Engineer: The target is a phage protein from Bacillales, possibly just one domain of it: MTMTNFKQKDFTSKGGKAYKFQFPGMRAASQISDRTKNKHGIPQEEKLGDEMMKHVIVQPKLSWDSFGDNKKEFNEVITAAYHFLEGVDEDEDEGEENGNDQ

The starting nanobody, numbered sequentially along its chain, is: QVQLVETGGGLVQAGGSLRLSCAASGNLSLILSKGWFRQAPGKQRELVAAIDVFGGTEYADSVKGRFTISRDNTKGSVYLQMNSLKPEDTAVYYCAAGLGLGGGSSYRYWGRGTQVTVSS

Co-folded model of the target and the binder:
């Protein structure tokens, strides 16, 4: 129940599969961000995938087996979830209502 | 802030090889891909090769089978092995860093470039 008011995002991959991302709260987001990096501050593949699937991608429930051998789908979805967690703007969002179409 | 520094450029005869290196420093926390672009005089900058944190790669058709991108994901360095070089590979080569390969990724950080010149 706590903090269910945090942002959500619906995301559809190029392969047509739908996902829902949930912002987990500021403290949780910070902890996730710290856990995904090595001592040089560089995101690490396994940690990033694991954290996104456990704490950011809330629908569907995912595991390392959910993607089979589809590395392109995995990479796309995990990247999108990480951008959402970190608040990064993406040019590919059609009409993400900033209202500035110039 | 991210800083990228290219090394390894130079003059080489057609058929030869070069290895470019790119050292990355600064806040690398949002960098999920790195790549090499090139620009010949009077031409638009074009992607040569890119690699993401997941090991996914992309290559321009003109370099497939001749160039290989690789990385040191621990320290964030990226490399381009260029074999079977042709005069049309002559360009300034730029290291770039971005948010990932998928979904219209953009490269937000760029090095100063290194000149590669391939003589016939």
């Amino acid at each position: 129940m706590t903090m269910t008011n945090f942002k959500q995002k619906d995301f559809t991959s190029k392969g047509g599969k739908a996902y829902k991302f949930q912002f987990p709260g500021m403290r949780a987001a910070s902890q996730i961000s710290d856990r995904t990096k090595n001592k040089h501050g560089i995101p690490q593949e396994e940690k990033l995938g694991d954290e996104m699937m456990k704490h950011v991608i809330v629908q569907p429930k995912l595991s390392w087996d959910s993607f089979g051998d589809n590395k392109k789908e995995f990479n796309e979805v995990i990247t999108a979830a990480y951008h959402f967690l970190e608040g990064v703007d993406e040019d590919e969002d059609e009409g993400e209502e900033n209202g500035n179409d110039q | 802030q991210v800083q990228l520094v290219e090394t390894g450029g130079g003059l080489v005869q057609a058929g030869g090889s070069l290895r470019l290196s790119c050292a990355a420093s600064g806040n690398l926390s949002l960098i999920l891909s790195k790549g090499w672009f090139r620009q010949a005089p009077g031409k638009q900058r074009e992607l040569v090769a890119a690699i993401d944190v997941f090991g996914g790669t992309e290559y321009a058709d003109s370099v497939k089978g001749r160039f290989t991108i690789s990385r040191d994901n621990t320290k964030g360095s990226v490399y381009l092995q260029m074999n079977s070089l042709k005069p049309e590979d002559t360009a300034v080569y730029y290291c770039a860093a971005g948010l990932g390969l998928g979904g219209g990724s953009s490269y937000r950080y760029w090095g100063r470039g290194t000149q590669v010149t391939v003589s016939s």

Analyst: All structures and outcomes here come from computation, with each design judged on its predicted interface and nothing measured.

Engineer: What happens when the binder has leucine 32 changed to threonine, phenylalanine 54 to tyrosine and glycine 103 to leucine?

Analyst: It ranks worse than the start, which remains the running best. These edits touch all three binding loops, CDR1, CDR2 and CDR3. Neither design has a reliable placement on the target, so contacts cannot explain the drop.

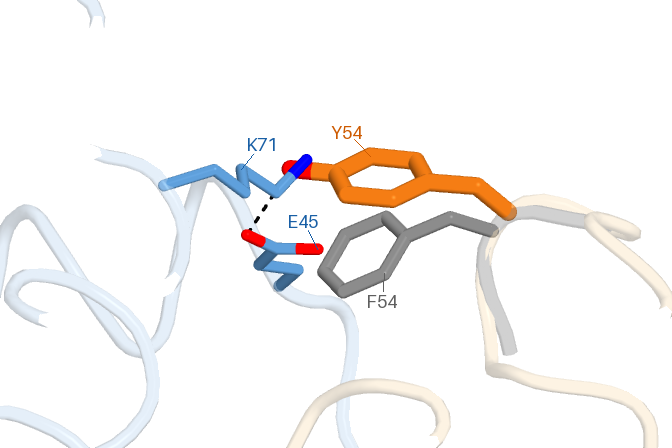
Phenylalanine 54 to tyrosine with target Glu45 and Lys71, the old binder laid onto the new pose; old side chains are gray, new ones orange and target residues blue. Only one of the repeated predictions is pictured each time, with dashes for its possible hydrogen bonds; a bond that most other predictions lack is treated as absent in the text.

Engineer: And isoleucine 31 to phenylalanine with phenylalanine 54 to proline?

Analyst: That pair ranks worse. CDR1 gains an aromatic ring, while CDR2 trades one for a backbone-restricting proline. The binder's position stays uncertain.

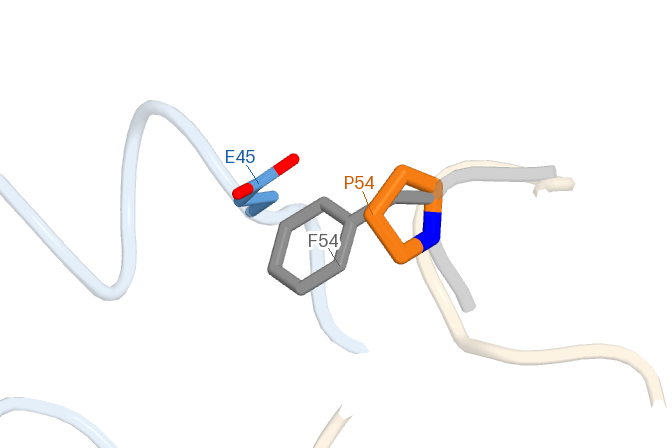
Phenylalanine 54 to proline with target Glu45, the old binder overlaid on the new pose.

Engineer: How about leucine 32 to valine, glycine 56 to tyrosine and glycine 104 to aspartate?

Analyst: Worse than the start. A CDR1 side chain shortens, and flexible glycines in CDR2 and CDR3 give way to a ring and an acid, without any dependable interface emerging.

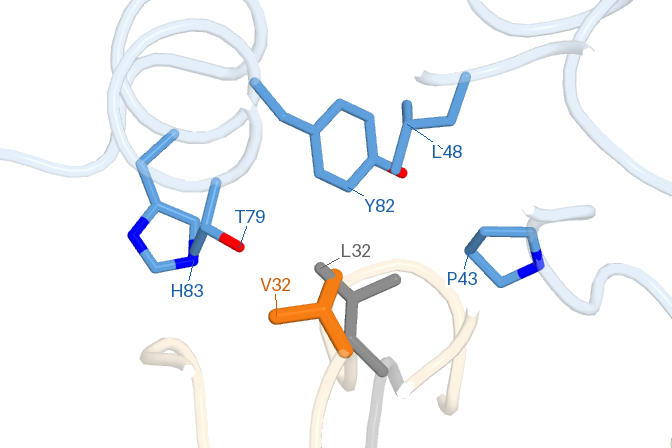
Leucine 32 to valine, with target Pro43, Leu48, Thr79, Tyr82 and His83.

Engineer: Next come isoleucine 31 to tyrosine and aspartate 52 to tyrosine.

Analyst: The ranking is worse. Tyrosine can both pack and hydrogen-bond, but adding it to CDR1 and CDR2 here leaves the docking unresolved.

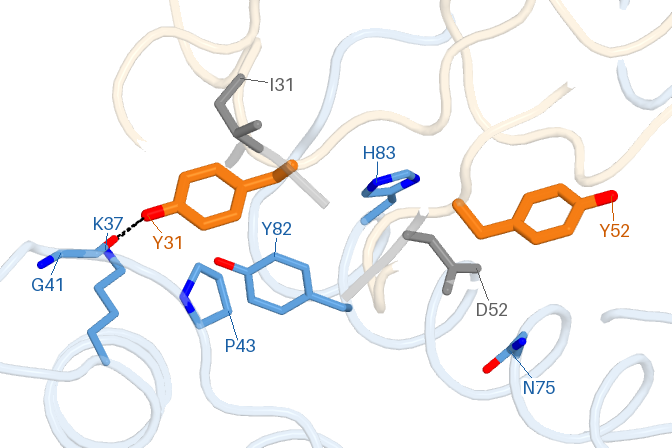
Isoleucine 31 and aspartate 52 to tyrosine, with target residues including Lys37, Pro43, Asn75 and Tyr82.

Engineer: What of leucine 32 to threonine, phenylalanine 54 to valine and glycine 103 to serine?

Analyst: This round ranks worse too. Two hydrophobic side chains shrink and CDR3 gains a hydroxyl, though there are no trustworthy contacts to show which matters.

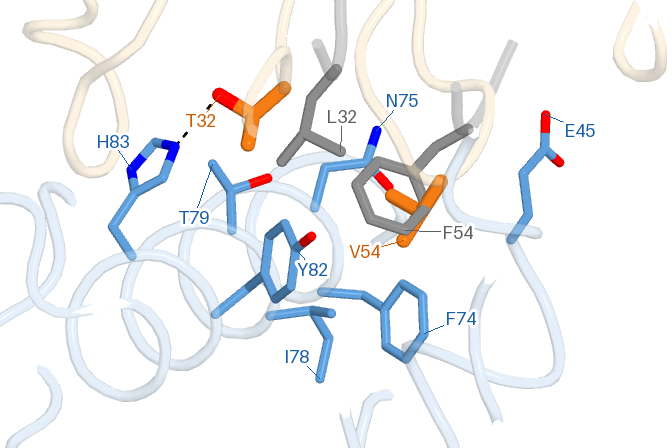
Phenylalanine 54 to valine and leucine 32 to threonine, with target residues including Glu45, Phe74, Ile78 and Tyr82.

Engineer: Suppose leucine 32 goes to histidine and aspartate 52 to asparagine.

Analyst: The design comes out worse. CDR1 becomes more polar and CDR2 loses a negative charge, and the binder still has no settled site.

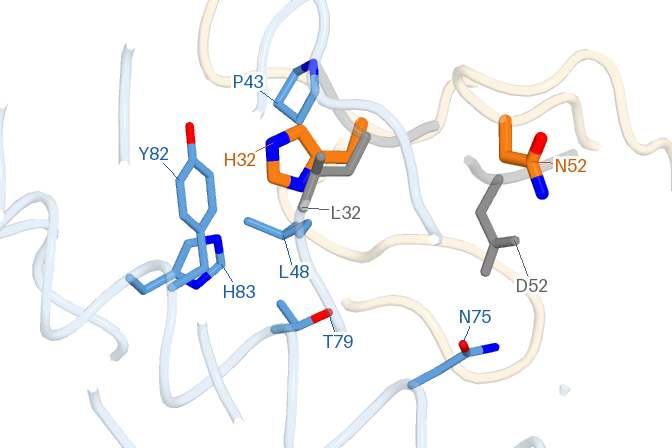
Leucine 32 to histidine and aspartate 52 to asparagine, with target residues including Pro43, Asn75, Thr79 and Tyr82.

Engineer: And isoleucine 31 to tryptophan, leucine 32 to phenylalanine and leucine 99 to glutamine?

Analyst: Together they rank worse. Neighbouring aromatics in CDR1 and a neutral amide in CDR3 yield no convincing complex.

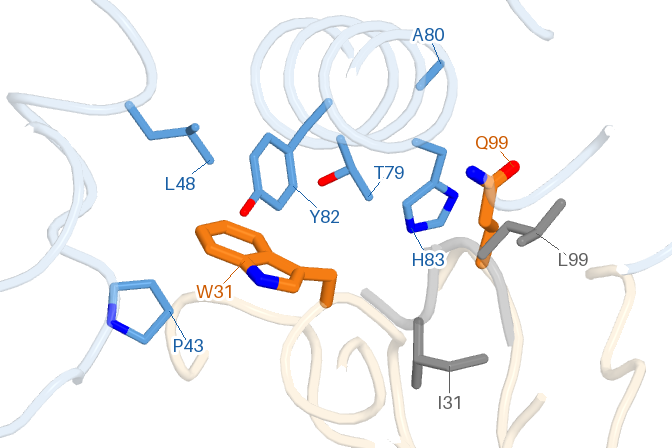
Leucine 99 to glutamine and isoleucine 31 to tryptophan, with target residues including Thr79, Tyr82 and His83, the old binder overlaid on the new pose.

Engineer: How do valine 53 to alanine, glycine 56 to arginine and glycine 103 to serine fare?

Analyst: Worse than the running best. CDR2 loses a little hydrophobic surface and gains a positive charge, but the prediction is too uncertain to assign a cause.

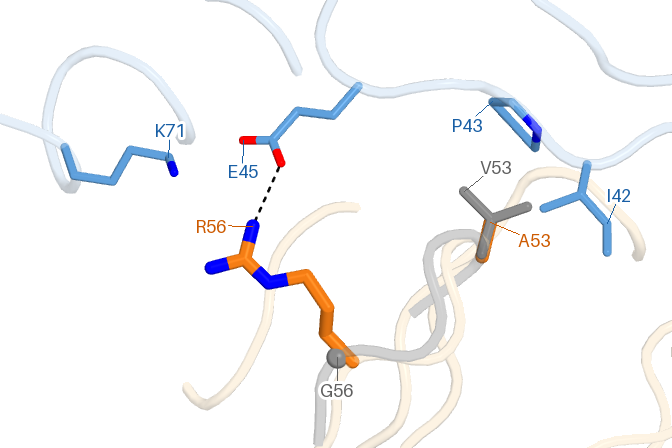
Glycine 56 to arginine and valine 53 to alanine, with target Ile42, Pro43, Glu45 and Lys71, the old binder overlaid on the new pose.

Engineer: What about aspartate 52 to serine with glycine 100 to leucine?

Analyst: That also ranks worse. Removing the CDR2 acid while adding an aliphatic side chain to CDR3 does not pin down an orientation.

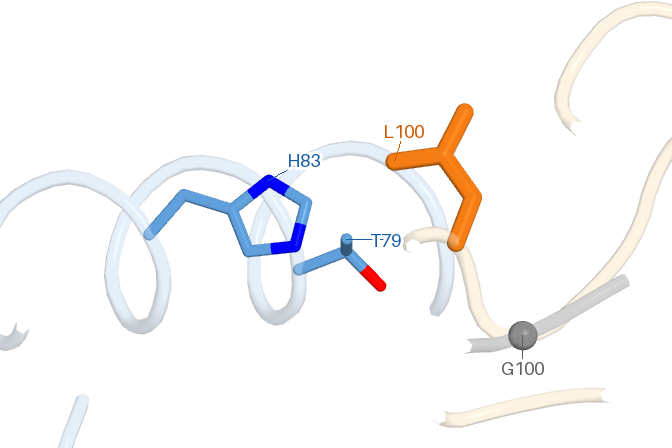
Glycine 100 to leucine, with target Thr79 and His83.

Engineer: Now leucine 30 to tyrosine, phenylalanine 54 to tryptophan and glycine 56 to valine.

Analyst: The result is a worse ranking. All three add bulk to CDR1 or CDR2, yet no clear fit to the target appears.

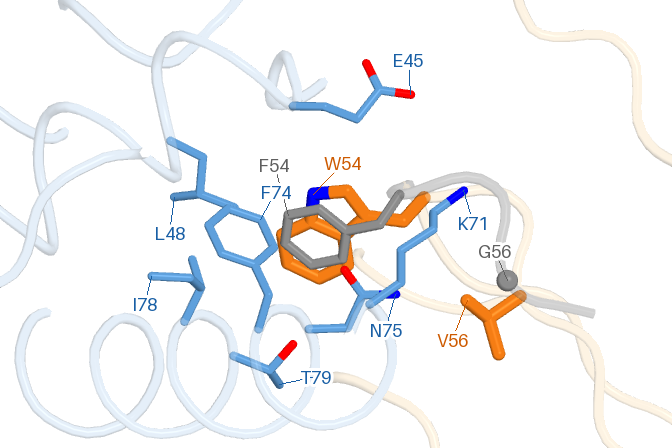
Phenylalanine 54 to tryptophan and glycine 56 to valine, with target residues including Glu45, Leu48, Phe74 and Ile78.

Engineer: And valine 53 to lysine with phenylalanine 54 to glutamate?

Analyst: It ranks worse, so the start is still the running best. Opposite charges replace two hydrophobic CDR2 residues, again with no reliable contacts to interpret.

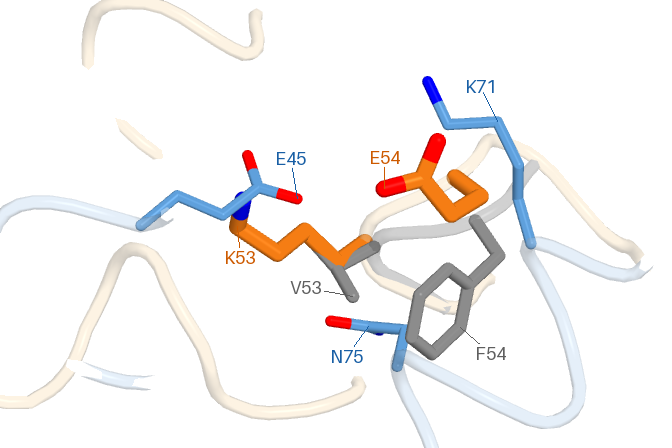
Phenylalanine 54 to glutamate and valine 53 to lysine, with target Glu45, Lys71 and Asn75, the old binder overlaid on the new pose.

Engineer: What do leucine 99 to arginine and glycine 100 to tyrosine do?

Analyst: They rank far better and give a new running best. Where there was no dependable placement, CDR3 now has defined contacts. The binder's Arg99 makes a backbone hydrogen bond to target His83, and both lies against and forms a salt bridge with target Asp93. The binder's Tyr100 rests on target Thr79, His83 and Asp93, hydrogen-bonding to that aspartate.

A positive charge and a hydroxyl-bearing ring plausibly suit a helix face beside an acidic loop. Glutamine at 99 and leucine at 100, each tried with other edits, offered neither. The two new residues arrive together, so they share the credit.

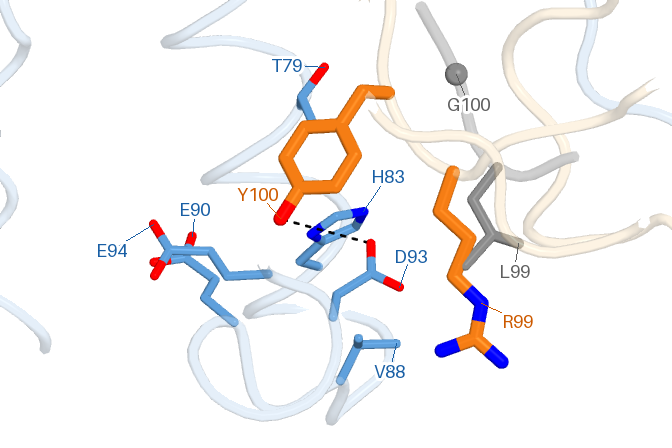
Leucine 99 to arginine and glycine 100 to tyrosine, with target residues including Thr79, His83, Val88 and Asp93.

Engineer: From there, what about leucine 30 to glycine, glycine 56 to glutamate and threonine 57 to isoleucine?

Analyst: This ranks better, and all three carry forward. The binder's Leu30 sat against target Tyr82, Glu86 and Val88, whereas Gly30 makes a backbone hydrogen bond to Tyr82. In CDR2, position 56 goes from no lasting contact to brushing target Lys71 and Asn75, and position 57 has none before or after.

The binder also shifts. Its Val53 now meets target Glu45, and its Phe54 gains packing on target Asn75 and Ile78. Its Ser29 loses contact with target Lys37 and a backbone hydrogen bond to Tyr82, and its Leu32 leaves target Pro43. Removing the leucine may let CDR2 seat better, but no edit is isolated.

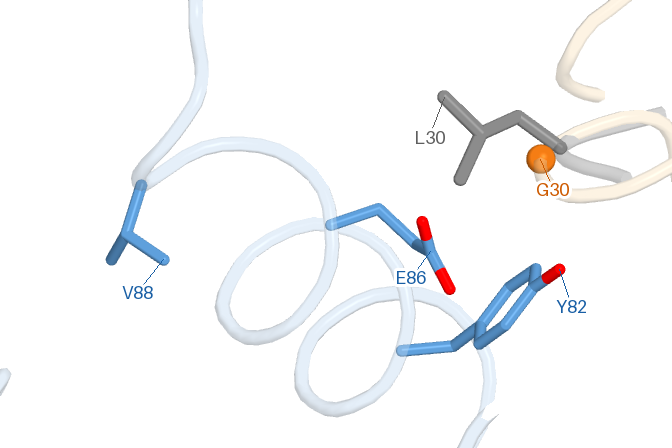
Leucine 30 to glycine, with target Tyr82, Glu86 and Val88.

Engineer: And glycine 103 to arginine with glycine 104 to glutamate?

Analyst: The pair ranks better and joins the running best. Neither CDR3 glycine had a persistent target contact. The binder's Arg103 now forms a salt bridge with target Glu97, while its Glu104 still makes no steady contact. Its Tyr100 also gains a hydrogen bond to target His83. A long, positive side chain reaching the target's acidic tail is the likely explanation, although a contribution from Glu104 cannot be excluded.

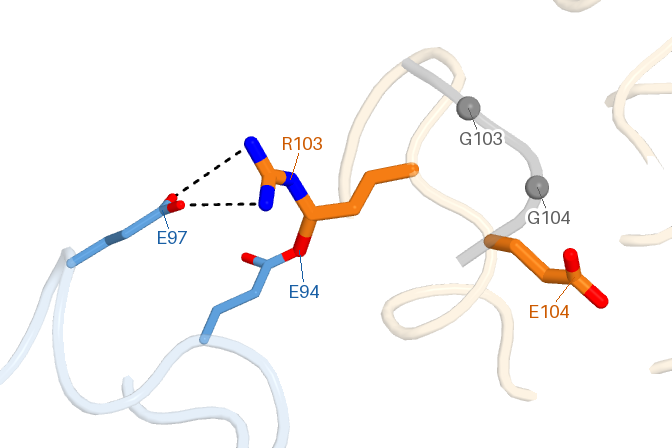
Glycine 103 to arginine and glycine 104 to glutamate, with target Glu94 and Glu97.

Engineer: How about isoleucine 31 to tyrosine and tyrosine 107 to phenylalanine?

Analyst: The ranking is about level, so neither is kept. The binder's Ile31 only grazed target Pro43 and Tyr82, while Tyr31 packs against target Val88. Position 107 in CDR3 has no lasting contact either way. As the binder moves, its Leu32 regains target Pro43 but its Val53 loses target Glu45, so gains and losses may cancel.

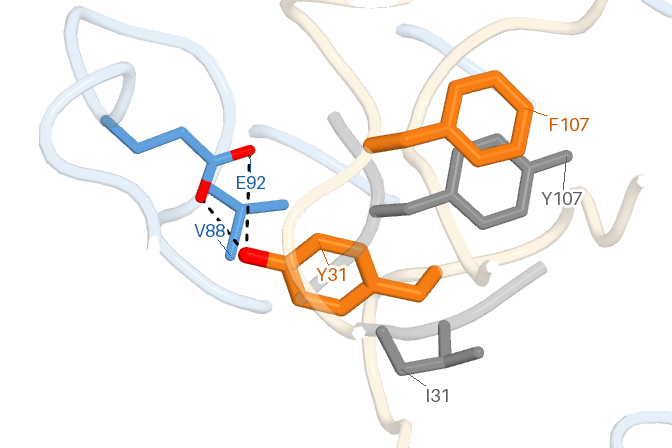
Isoleucine 31 to tyrosine and tyrosine 107 to phenylalanine, with target Val88 and Glu92.

Engineer: What happens with phenylalanine 54 to threonine and arginine 99 to tyrosine?

Analyst: That ranks far worse, and both edits are dropped. The binder's Phe54 had nestled against target Glu45, Leu48, Phe74, Asn75 and Ile78. Its Arg99 had a backbone hydrogen bond to target His83 and lay against His83 and Val88. After the edits, the complex is no longer reliably placed. Threonine is probably too small for that partly hydrophobic patch, and tyrosine lacks arginine's flexibility and charge, but either change or both could be responsible.

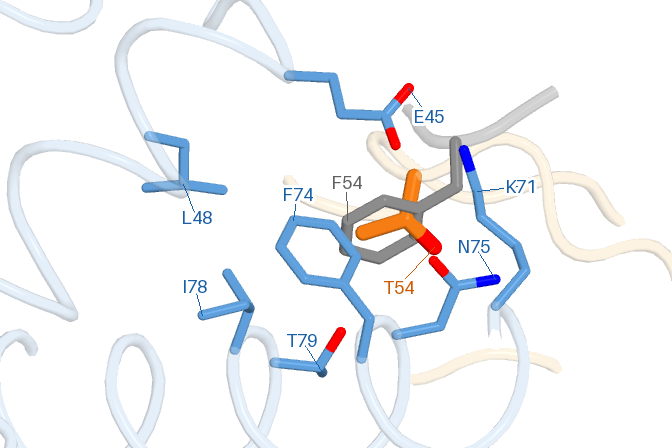
Phenylalanine 54 to threonine, with target residues including Glu45, Leu48, Phe74, Asn75 and Ile78.

Engineer: Which design is best overall?

Analyst: The one from round 14, which carries Gly30, Glu56, Ile57, Arg99, Tyr100, Arg103 and Glu104. It ranks far better than the start and has a confidently predicted interface. Its sequence is: QVQLVETGGGLVQAGGSLRLSCAASGNLSGILSKGWFRQAPGKQRELVAAIDVFGEIEYADSVKGRFTISRDNTKGSVYLQMNSLKPEDTAVYYCAAGRYLGRESSYRYWGRGTQVTVSS

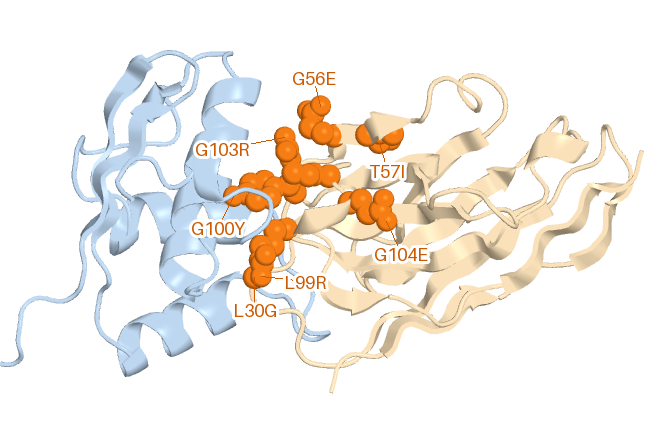
The whole final complex, with the target pale blue, the binder pale orange and side chains that differ from the start as orange spheres.

Engineer: So what does this target want from a binder?

Analyst: In CDR3, the predictions favor arginine at 99 against target His83 and Val88, and a hydrogen-bonding aromatic, tyrosine, at 100 against target Thr79 and His83. That pair brings the large gain, though its early contacts with target Asp93 do not persist. They also favor a long positive side chain at 103, reaching target Glu97.

In CDR2, they favor phenylalanine at 54 on the patch around target Leu48, Phe74 and Ile78, with the small hydrophobic Val53 against target Pro43 and Glu45. In CDR1, they favor glycine at 30, its backbone bonded to target Tyr82, and the aliphatic Leu32 against target Thr79 and Tyr82. The binder's framework Asn73 and Thr74 add backbone hydrogen bonds to target Gln44 and Asn38, respectively.

The predictions argue against replacing the binder's Phe54 and Arg99 together. Every design that changes Phe54 or Leu32 ranks worse, although always alongside other edits and without a dependable pose. Extra aromatic bulk in CDR1 brings no predicted gain in any combination tried.